Engineer: The target is a BON domain-containing protein from Variovorax sp. PAMC 28711.
Target sequence: MKKTDARLRRDVLAELASEPSVDASFIGIEVDSGVVLLSGCVGTYTEKWRAQHAIERVGGVKAVVDEVDVELAQSSIRTDADIARSAQNVIEWITYLPVGSVYVDAHDGWVTLAGQLDWPFQKQGAEQCIASLTGVIGITNEIRLAAAMSMTTVGVDVDAAPELRARREPGRLRGPRTAQVPRAACRH
Starting binder: SEERKKKIEEMKTVMKIQKEQMDEEYKELKKKFKGNPKKLEKFKKMFEETEEEIEKKLEEELNQ

Computed backbone of the complex, before any changes:
């Protein structure tokens, strides 16, 4: 059964509203032909990560373009040394990761994961656990899989975000209003 | 110490996340390997051992 963009937008908004770990007050949603654009800002990387993955679970979503910014409160800023130490502890605590299988590094609040694992749930699980750390603003997950399978939904086909499609169709409104919120509540 | 409190809270968060992940993965394994109880039992045992190991690590940290 095929959903309209309006129905899909409603389902996506309902899914976000039901996600207890995400403050969606400053997240904007646009839907065009099953492609969901997330915009705006959140206060933690955990919120960004969970919002994207919650939306990927909604039936009818073909792709998610996640352009949500992470704007940490000053009390949540951490040094790269602190982030790296916490990330290393996390990797050691994740018992389904073989010893020595995952390496972490942190630069300017951005964590890079590297290594090799056998199962997609291990790769995504490591990322999810790292996403929970205070001070993280981004993750690049370069862990390789022996099976070459991903638990993430189909990758983003981003030939047109809804806003970019509006520019290509002169004089036409692009459906639901974009929820581009002021960033005053998310500023540093 | 404040650093130790932070470490314990991070550890509790990881334990919660891992339990959620293992529960979700078990649901998917049940769908994929319907009729293969040997594989399901292996995963269930791995899940139980993982929970025990995490709890043991947390207990050790709390007792320092």
């Amino acid at each position: 059964m095929k959903k309209t963009d309006a129905r899909l937008r409603r389902d996506v908004l309902a899914e976000l509203a039901s996600e207890p770990s995400v403050d969606a007050s400053f997240i904007g949603i646009e839907v065009d032909s099953g492609v969901v654009l997330l915009s705006g800002c959140v206060g933690t990387y955990t919120e960004k990560w969970r919002a994207q993955h919650a939306i990927e679970r909604v039936g009818g979503v073909k792709a998610v373009v996640d352009e949500v910014d992470v704007e940490l409160a000053q009390s949540s800023i951490r040094t790269d040394a602190d982030i790296a130490r916490s990330a290393q502890n996390v990797i050691e605590w994740i018992t389904y990761l073989p010893v020595g299988s995952v390496y972490v590094d942190a630069h300017d609040g951005w964590v890079t994961l590297a290594g090799q694992l056998d199962w997609p749930f291990q790769k995504q699980g490591a990322e999810q656990c790292i996403a929970s750390l205070t001070g993280v603003i981004g993750i690049t997950n370069e862990i390789r899989l022996a099976a070459a399978m991903s638990m993430t939904t189909v990758g983003v086909d981003v030939d047109a975000a809804p806003e970019l499609r509006a520019r290509r169709e002169p004089g036409r409104l692009r459906g639901p209003r974009t929820a581009q919120v002021p960033r005053a509540a998310c500023r540093h | 110490s404040e650093e130790r409190k932070k470490k314990i809270e991070e550890m509790k968060t990881v334990m919660k996340i891992q339990k959620e992940q293992m529960d979700e993965e078990y649901k998917e394994l049940k769908k994929k390997f319907k009729g293969n109880p040997k594989k399901l039992e292996k995963f269930k045992k791995m899940f139980e051992e993982t929970e025990e190991e995490i709890e043991k690590k947390l207990e050790e940290e709390l007792n320092q």
Every structure and every outcome we discuss is computed, not measured. The first candidate carries E10V/I17T, both on the binder's helix 1. How does it compare with the starting design, our first incumbent?

Analyst: E10V/I17T ranks worse, so the starting design stays. In the incumbent, the binder's Glu10 hydrogen-bonds to the target's Ser86 and lies against its Trp93 and Leu133. Val10 keeps only Trp93. Thr17 still meets the target's Gln128 and Cys129, as Ile17 did. A likely reason is that valine, having no polar group, cannot replace the bond to Ser86, though the two substitutions are not separated here.

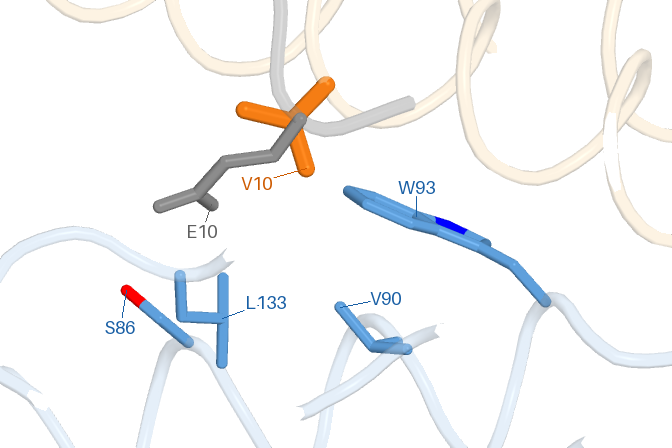
E10V on the binder, with the old side chain in gray, the new one in orange and the target's Ser86, Val90, Trp93 and Leu133 in blue. Only one of the repeated predictions is pictured each time, with dashes for its possible hydrogen bonds; the text counts only contacts that most of the models share.

Engineer: Now E10Q alone. It keeps a side chain of similar size and still polar, but drops the negative charge. Is that enough?

Analyst: No, E10Q is predicted to weaken binding, and the incumbent is unchanged. Gln10 still rests on the target's Trp93 but loses both Ser86 and Leu133. The binder also shifts: its Phe47 gains the target's Phe121, while its Glu3 gives up a salt bridge with the target's Arg85. As this is a single substitution, the result belongs to position 10, and the charge of glutamate probably matters there.

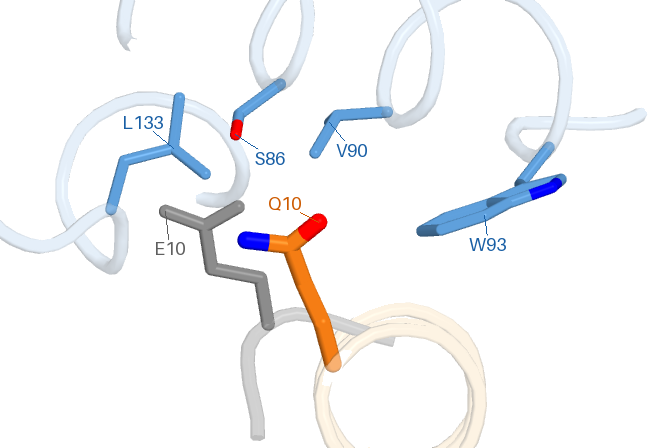
E10Q on the binder, with the target's Ser86, Val90, Trp93 and Leu133 drawn.

Engineer: Further along helix 1, I17V/E25R trims one hydrophobic side chain and reverses a charge. What happens?

Analyst: I17V/E25R ranks level with the incumbent, so it is not carried forward. Val17 keeps the contacts of Ile17 with the target's Gln128 and Cys129, which suggests that a slightly smaller hydrophobic residue can serve there. Glu25 had lain against the target's Phe121, whereas Arg25 only grazes Gln124. The pose moves a little, and the binder's Gln18 trades its hydrogen bond to the backbone of Thr95 for one to Tyr96.

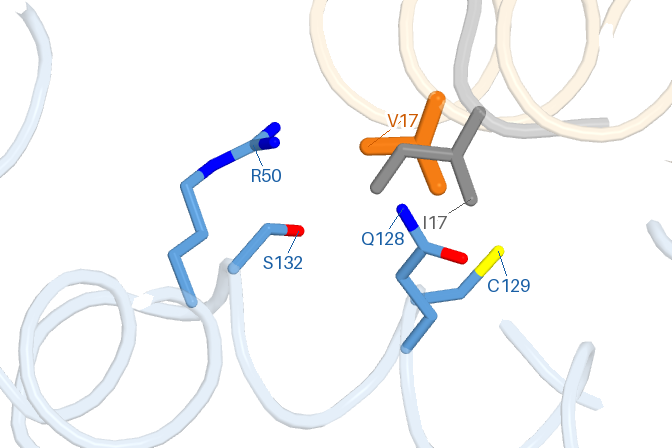
I17V on the binder, with the target's Arg50, Gln128, Cys129 and Ser132 drawn.

Engineer: Glutamine returns to position 10 in E10Q/E53I, this time with a hydrophobic residue on helix 2. Does the pairing change anything?

Analyst: This pair also ranks worse, and the starting design remains the incumbent. Gln10 now keeps both Trp93 and Leu133 on the target and hydrogen-bonds to Ser132, but the bond to Ser86 is gone. On helix 2, Ile53 sits against the target's Thr95 just as Glu53 did. The new bond at Ser132 apparently does not make up for what Glu10 provided.

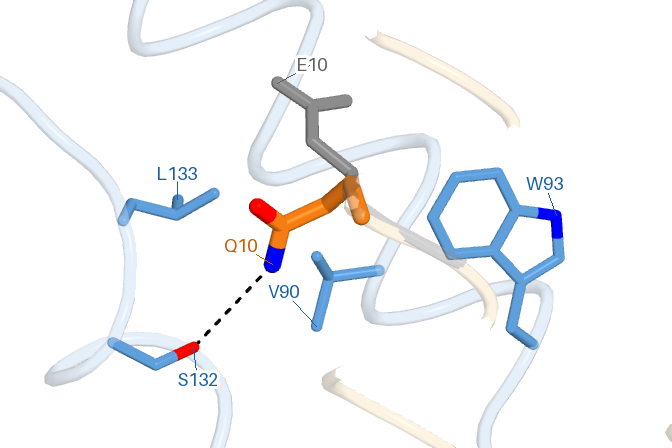
E10Q on the binder, with the old binder laid onto the new pose and the target's Val90, Trp93, Ser132 and Leu133 drawn.

Engineer: What about K7L/E10A, two neighbors on the same stretch of helix 1?

Analyst: K7L/E10A is predicted to bind far more weakly, so it is dropped. Before the change, Lys7 lies along the target's Trp93 and Glu10 holds Ser86. Afterward the model gives no placement reliable enough to read contacts from. Alanine is too short and nonpolar to do glutamate's job, which may be part of the reason, but the share due to K7L is unknown.

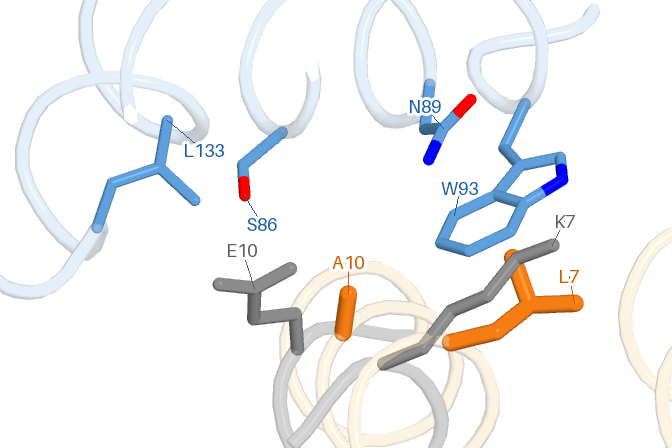
K7L/E10A on the binder, with the target's Ser86, Asn89, Trp93 and Leu133 drawn.

Engineer: E28K reverses a charge on helix 1 at a residue with no steady contact to the target. Does it register at all?

Analyst: It does: E28K ranks better and becomes the incumbent. Lys28 touches the target no more steadily than Glu28 did. Elsewhere, the binder's Gln18 gains a hydrogen bond to the backbone of the target's Trp93, while Glu3 loses its salt bridge with Arg85. These contacts do not clearly explain the gain, although the substitution stands alone and so earns the credit.

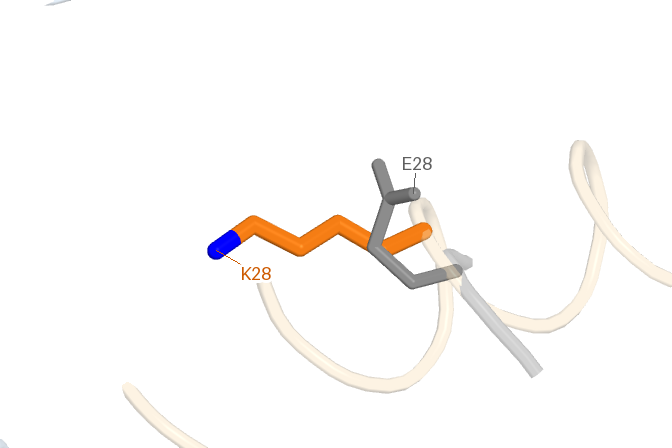
E28K on the binder, with no target residue close enough to be drawn.

Engineer: With Lys28 in place, E10A/E25D shortens two acidic positions on helix 1, one of them to alanine. How does that fare?

Analyst: E10A/E25D ranks far worse, and the E28K design stands. In the incumbent, Glu10 bonds to the target's Ser86 and Glu25 lies against Phe121. The candidate has no dependable pose, so the new contacts cannot be read. Losing the polar, charged group at position 10 is a plausible cause, but Asp25 could contribute too.

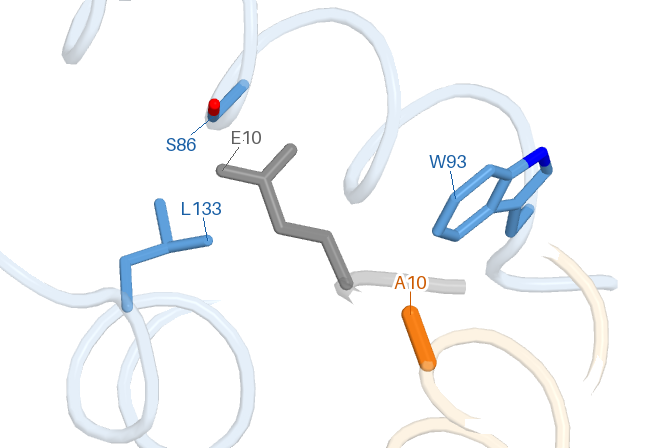
E10A on the binder, with the target's Ser86, Trp93 and Leu133 drawn.

Engineer: E3D/I17K shortens an acid near the start of helix 1 and puts a charge where Ile17 meets the target. Better or worse?

Analyst: Worse: E3D/I17K is predicted to weaken binding, and the incumbent holds. Lys17 keeps the target's Cys129 and gains a hydrogen bond to Ser132 but leaves Gln128. Asp3 loses the slight contact Glu3 had with Arg85. The pose shifts, bringing the binder's Leu29, Phe43 and Met46 onto Trp119 and Phe121, while Glu10 lets go of Ser86. A charged side chain probably suits position 17 less well than a hydrophobic one.

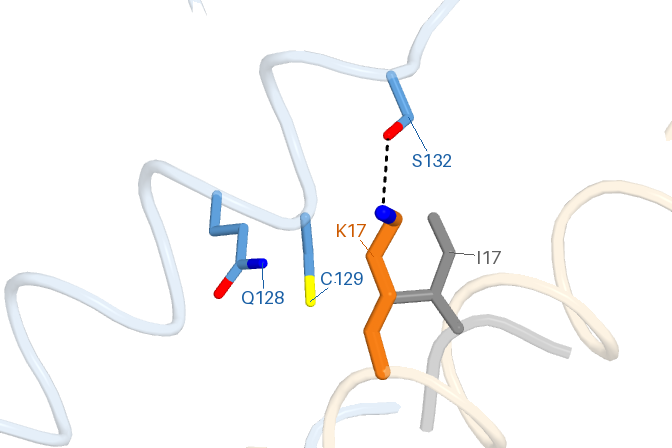
I17K on the binder, with the target's Gln128, Cys129 and Ser132 drawn.

Engineer: Next is E25Y/F33Y, with tyrosine at two helix 1 positions. One faces the target's Phe121; the other has no steady contact. What is the verdict?

Analyst: E25Y/F33Y ranks better, and both tyrosines are carried forward alongside Lys28. Tyr25 keeps the target's Phe121 and adds Pro162. Tyr33, like Phe33, has no steady partner. An aromatic ring against phenylalanine and proline is a reasonable source of the gain, though the pair was not split.

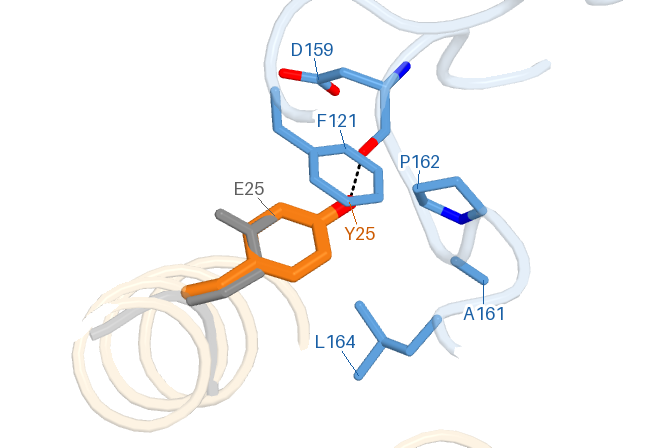
E25Y on the binder, with the old binder laid onto the new pose and the target's Phe121, Asp159, Ala161, Pro162 and Leu164 drawn.

Engineer: M11I/M46W/T50Y adds bulk at two helix 2 positions and reshapes a hydrophobic one on helix 1. Does the extra surface help?

Analyst: Despite added contacts, M11I/M46W/T50Y is predicted to bind more weakly, so the incumbent stays. Ile11 still meets the target's Trp93, as Met11 did. Trp46 settles on Pro162, which Met46 only brushed, and Tyr50 covers Thr95 and Tyr96, where Thr50 had a slight touch. The contacts do not explain the loss, and no single substitution can be blamed.

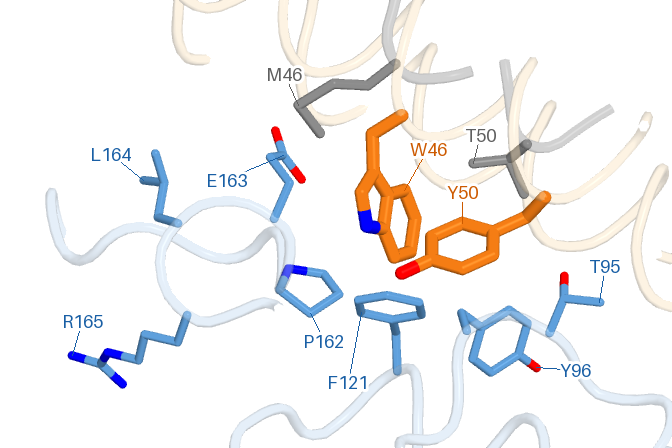
M46W and T50Y on the binder, with the target's Thr95, Tyr96, Phe121, Pro162, Glu163, Leu164 and Arg165 drawn.

Engineer: T50A/I54A goes the other way, trimming two helix 2 residues to alanine. What does that do?

Analyst: T50A/I54A is predicted to strengthen binding, and both alanines join the incumbent. Ala50 lies against the target's Thr95 and Tyr96, and its own backbone hydrogen-bonds to Thr95. Ala54 touches Thr95 only lightly, as Ile54 did. The binder shifts, and its Met46 and Phe47 reach Phe121, while Lys57 loses its bond to the backbone of Glu92. Smaller side chains may allow a closer approach, but the two are not separated.

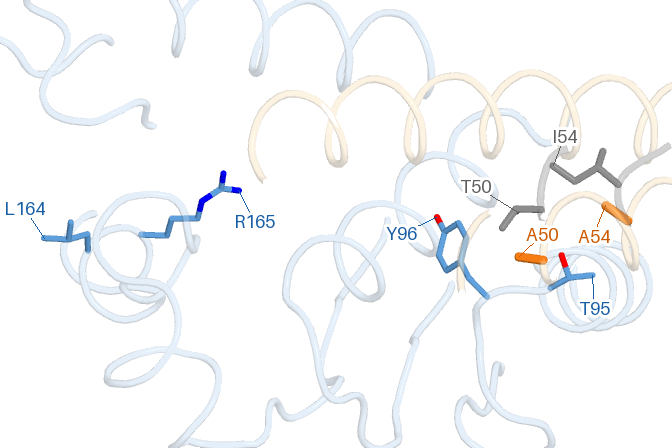
T50A/I54A on the binder, with the target's Thr95, Tyr96, Leu164 and Arg165 drawn.

Engineer: V14Y/Q21S enlarges one helix 1 residue and shortens another. Can the interface absorb that?

Analyst: Apparently not: V14Y/Q21S ranks far worse and is set aside. Tyr14 still meets the target's Val90, Trp93 and Cys129, as Val14 did. Ser21 keeps a bond to Gln128 but loses those to Tyr96 and the backbone of Gly125. With the shift in pose, Glu10 also loses Ser86. Serine's short reach fits the missing bonds, though the bulk of Tyr14 may matter as well.

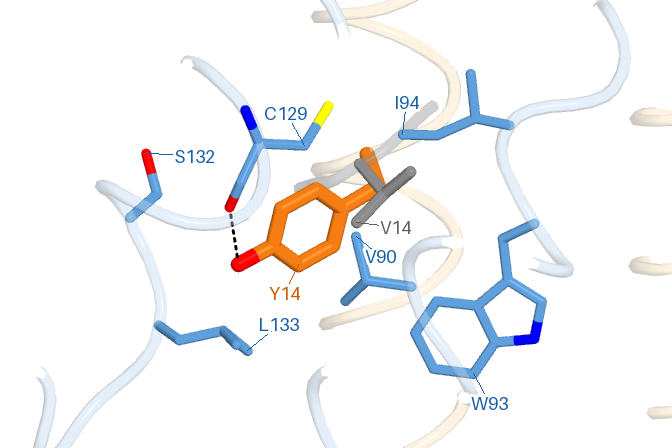
V14Y on the binder, with the target's Val90, Trp93, Ile94, Cys129, Ser132 and Leu133 drawn.

Engineer: Q18K/M46W swaps a neutral amide on helix 1 for a positive charge and brings tryptophan back at position 46. The outcome?

Analyst: Q18K/M46W is predicted to weaken binding by a large margin, leaving the incumbent as it was. Gln18 had been bonding to Thr95 and to the backbones of Trp93 and Thr95 on the target, while Met46 lay on Phe121. The candidate's pose is too uncertain to show what replaces them. Lysine lacks glutamine's amide, which may cost those bonds, but Trp46 is a possible culprit too.

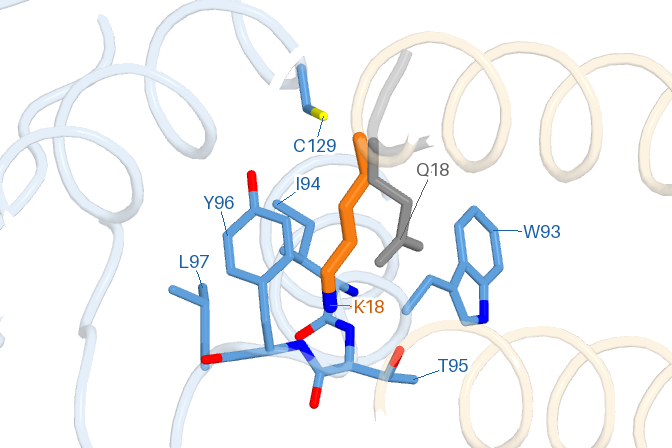
Q18K on the binder, with the variant laid onto the earlier design's pose and the target's Trp93, Ile94, Thr95, Tyr96, Leu97 and Cys129 drawn.

Engineer: Y33R revisits a position at the edge, replacing an aromatic ring with a positive charge. Any effect?

Analyst: Y33R makes no real difference to the ranking, so Tyr33 stays. Tyr33 only skims the target's Val154, and Arg33 has no steady contact. Elsewhere Phe43 gains Phe121, while Val14 loses Cys129 and Gln18 loses its bond to the backbone of Trp93. With so little contact at position 33 itself, a small effect is unsurprising.

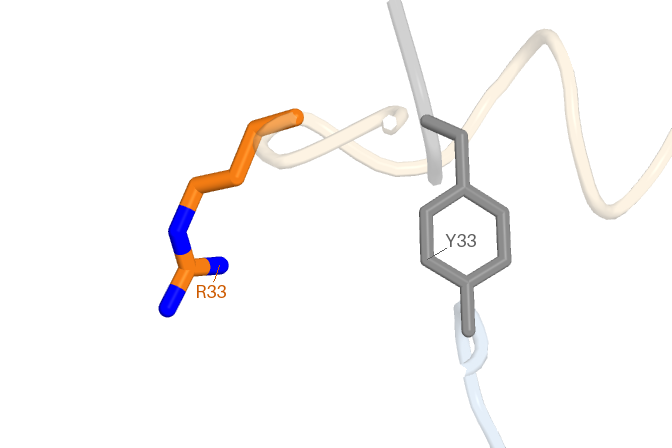
Y33R on the binder, with the old binder laid onto the new pose and no target residue close enough to be drawn.

Engineer: K6R/Q21H/Y25S changes three helix 1 residues, including the tyrosine adopted earlier. Does giving it up cost anything?

Analyst: Not in this combination: K6R/Q21H/Y25S ranks better, and all three become part of the incumbent. His21 bonds to the backbones of the target's Phe121 and Gly125 and lies against Gln124, though it gives up Tyr96 and Gln128. Ser25 still meets Phe121, and the binder's Leu29 now does too. Arg6, like Lys6, sits near the like-charged Arg78, and the bond from Lys6 to Ser86 is gone. Histidine's polar ring may suit those backbone groups, but the credit remains shared.

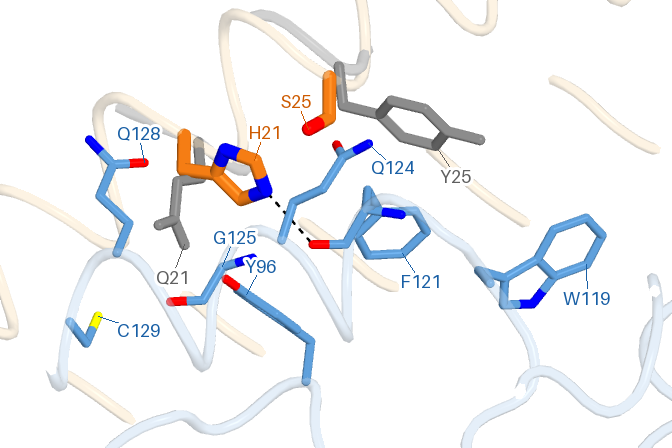
Q21H and Y25S on the binder, with the target's Tyr96, Trp119, Phe121, Gln124, Gly125, Gln128 and Cys129 drawn.

Engineer: And E3Q/K42M, which removes one charge from each helix?

Analyst: E3Q/K42M ranks about the same, so it is not adopted. Gln3 loses the salt bridge between Glu3 and the target's Arg85, while Met42 gains contact with Trp119, where Lys42 had no steady partner. The loss and the gain may offset each other.

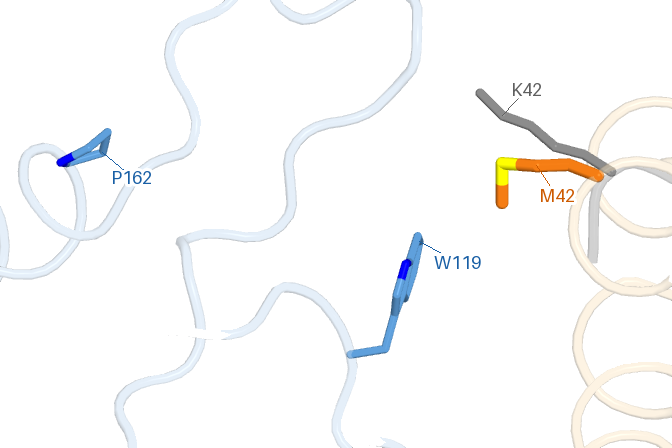
K42M on the binder, with the target's Trp119 and Pro162 drawn.

Engineer: Which design is the overall best, and how far has it come?

Analyst: It is the candidate that brought in K6R/Q21H/Y25S, which also carries E28K, F33Y and T50A/I54A. It is predicted to bind far more tightly than the starting design.
Best design: SEERKRKIEEMKTVMKIQKEHMDESYKKLKKKYKGNPKKLEKFKKMFEEAEEEAEKKLEEELNQ

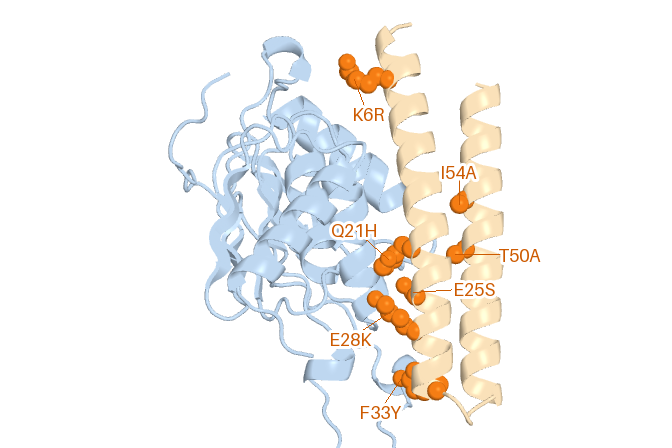
The whole final complex, with the target in pale blue, the binder in pale orange and the side chains that differ from the start as orange spheres.

Engineer: So what does this target want from a binder?

Analyst: The predictions favor a helix 1 that combines hydrophobic contact with a few well-placed polar groups. Glu10 is the clearest case: valine, glutamine and alanine all accompany losses, and glutamine does so alone. An acid that reaches Ser86 beside Trp93 is favored.

Position 17 seems to want a modest hydrophobic residue against Gln128 and Cys129. Valine holds level in its pair, while candidates with threonine or lysine rank worse. Val14 and Gln18 are best kept, since the pairs that change them lose heavily, though their partners share the blame. At position 21, a side chain able to bond near Gly125 looks useful: histidine appears in a gain, serine in a large loss.

Position 25, facing Phe121, is more permissive. Tyrosine and then serine both arrive with gains, so no single chemistry is established. On helix 2, small alanine at position 50 is favored over bulky tyrosine near Thr95 and Tyr96, again with doubt because other substitutions came along. Tryptophan at position 46 appears only in losing candidates. Phe43 and Phe47 supply aromatic contact with Phe121 but were never varied.

The salt bridge from Glu3 to Arg85 looks dispensable, as it is absent from some candidates that hold level or improve. Lys28 helps without a visible contact, so a residue away from the interface can still matter. Above all, the predictions advise against giving up Glu10, and against counting added contacts as proof of a better binder.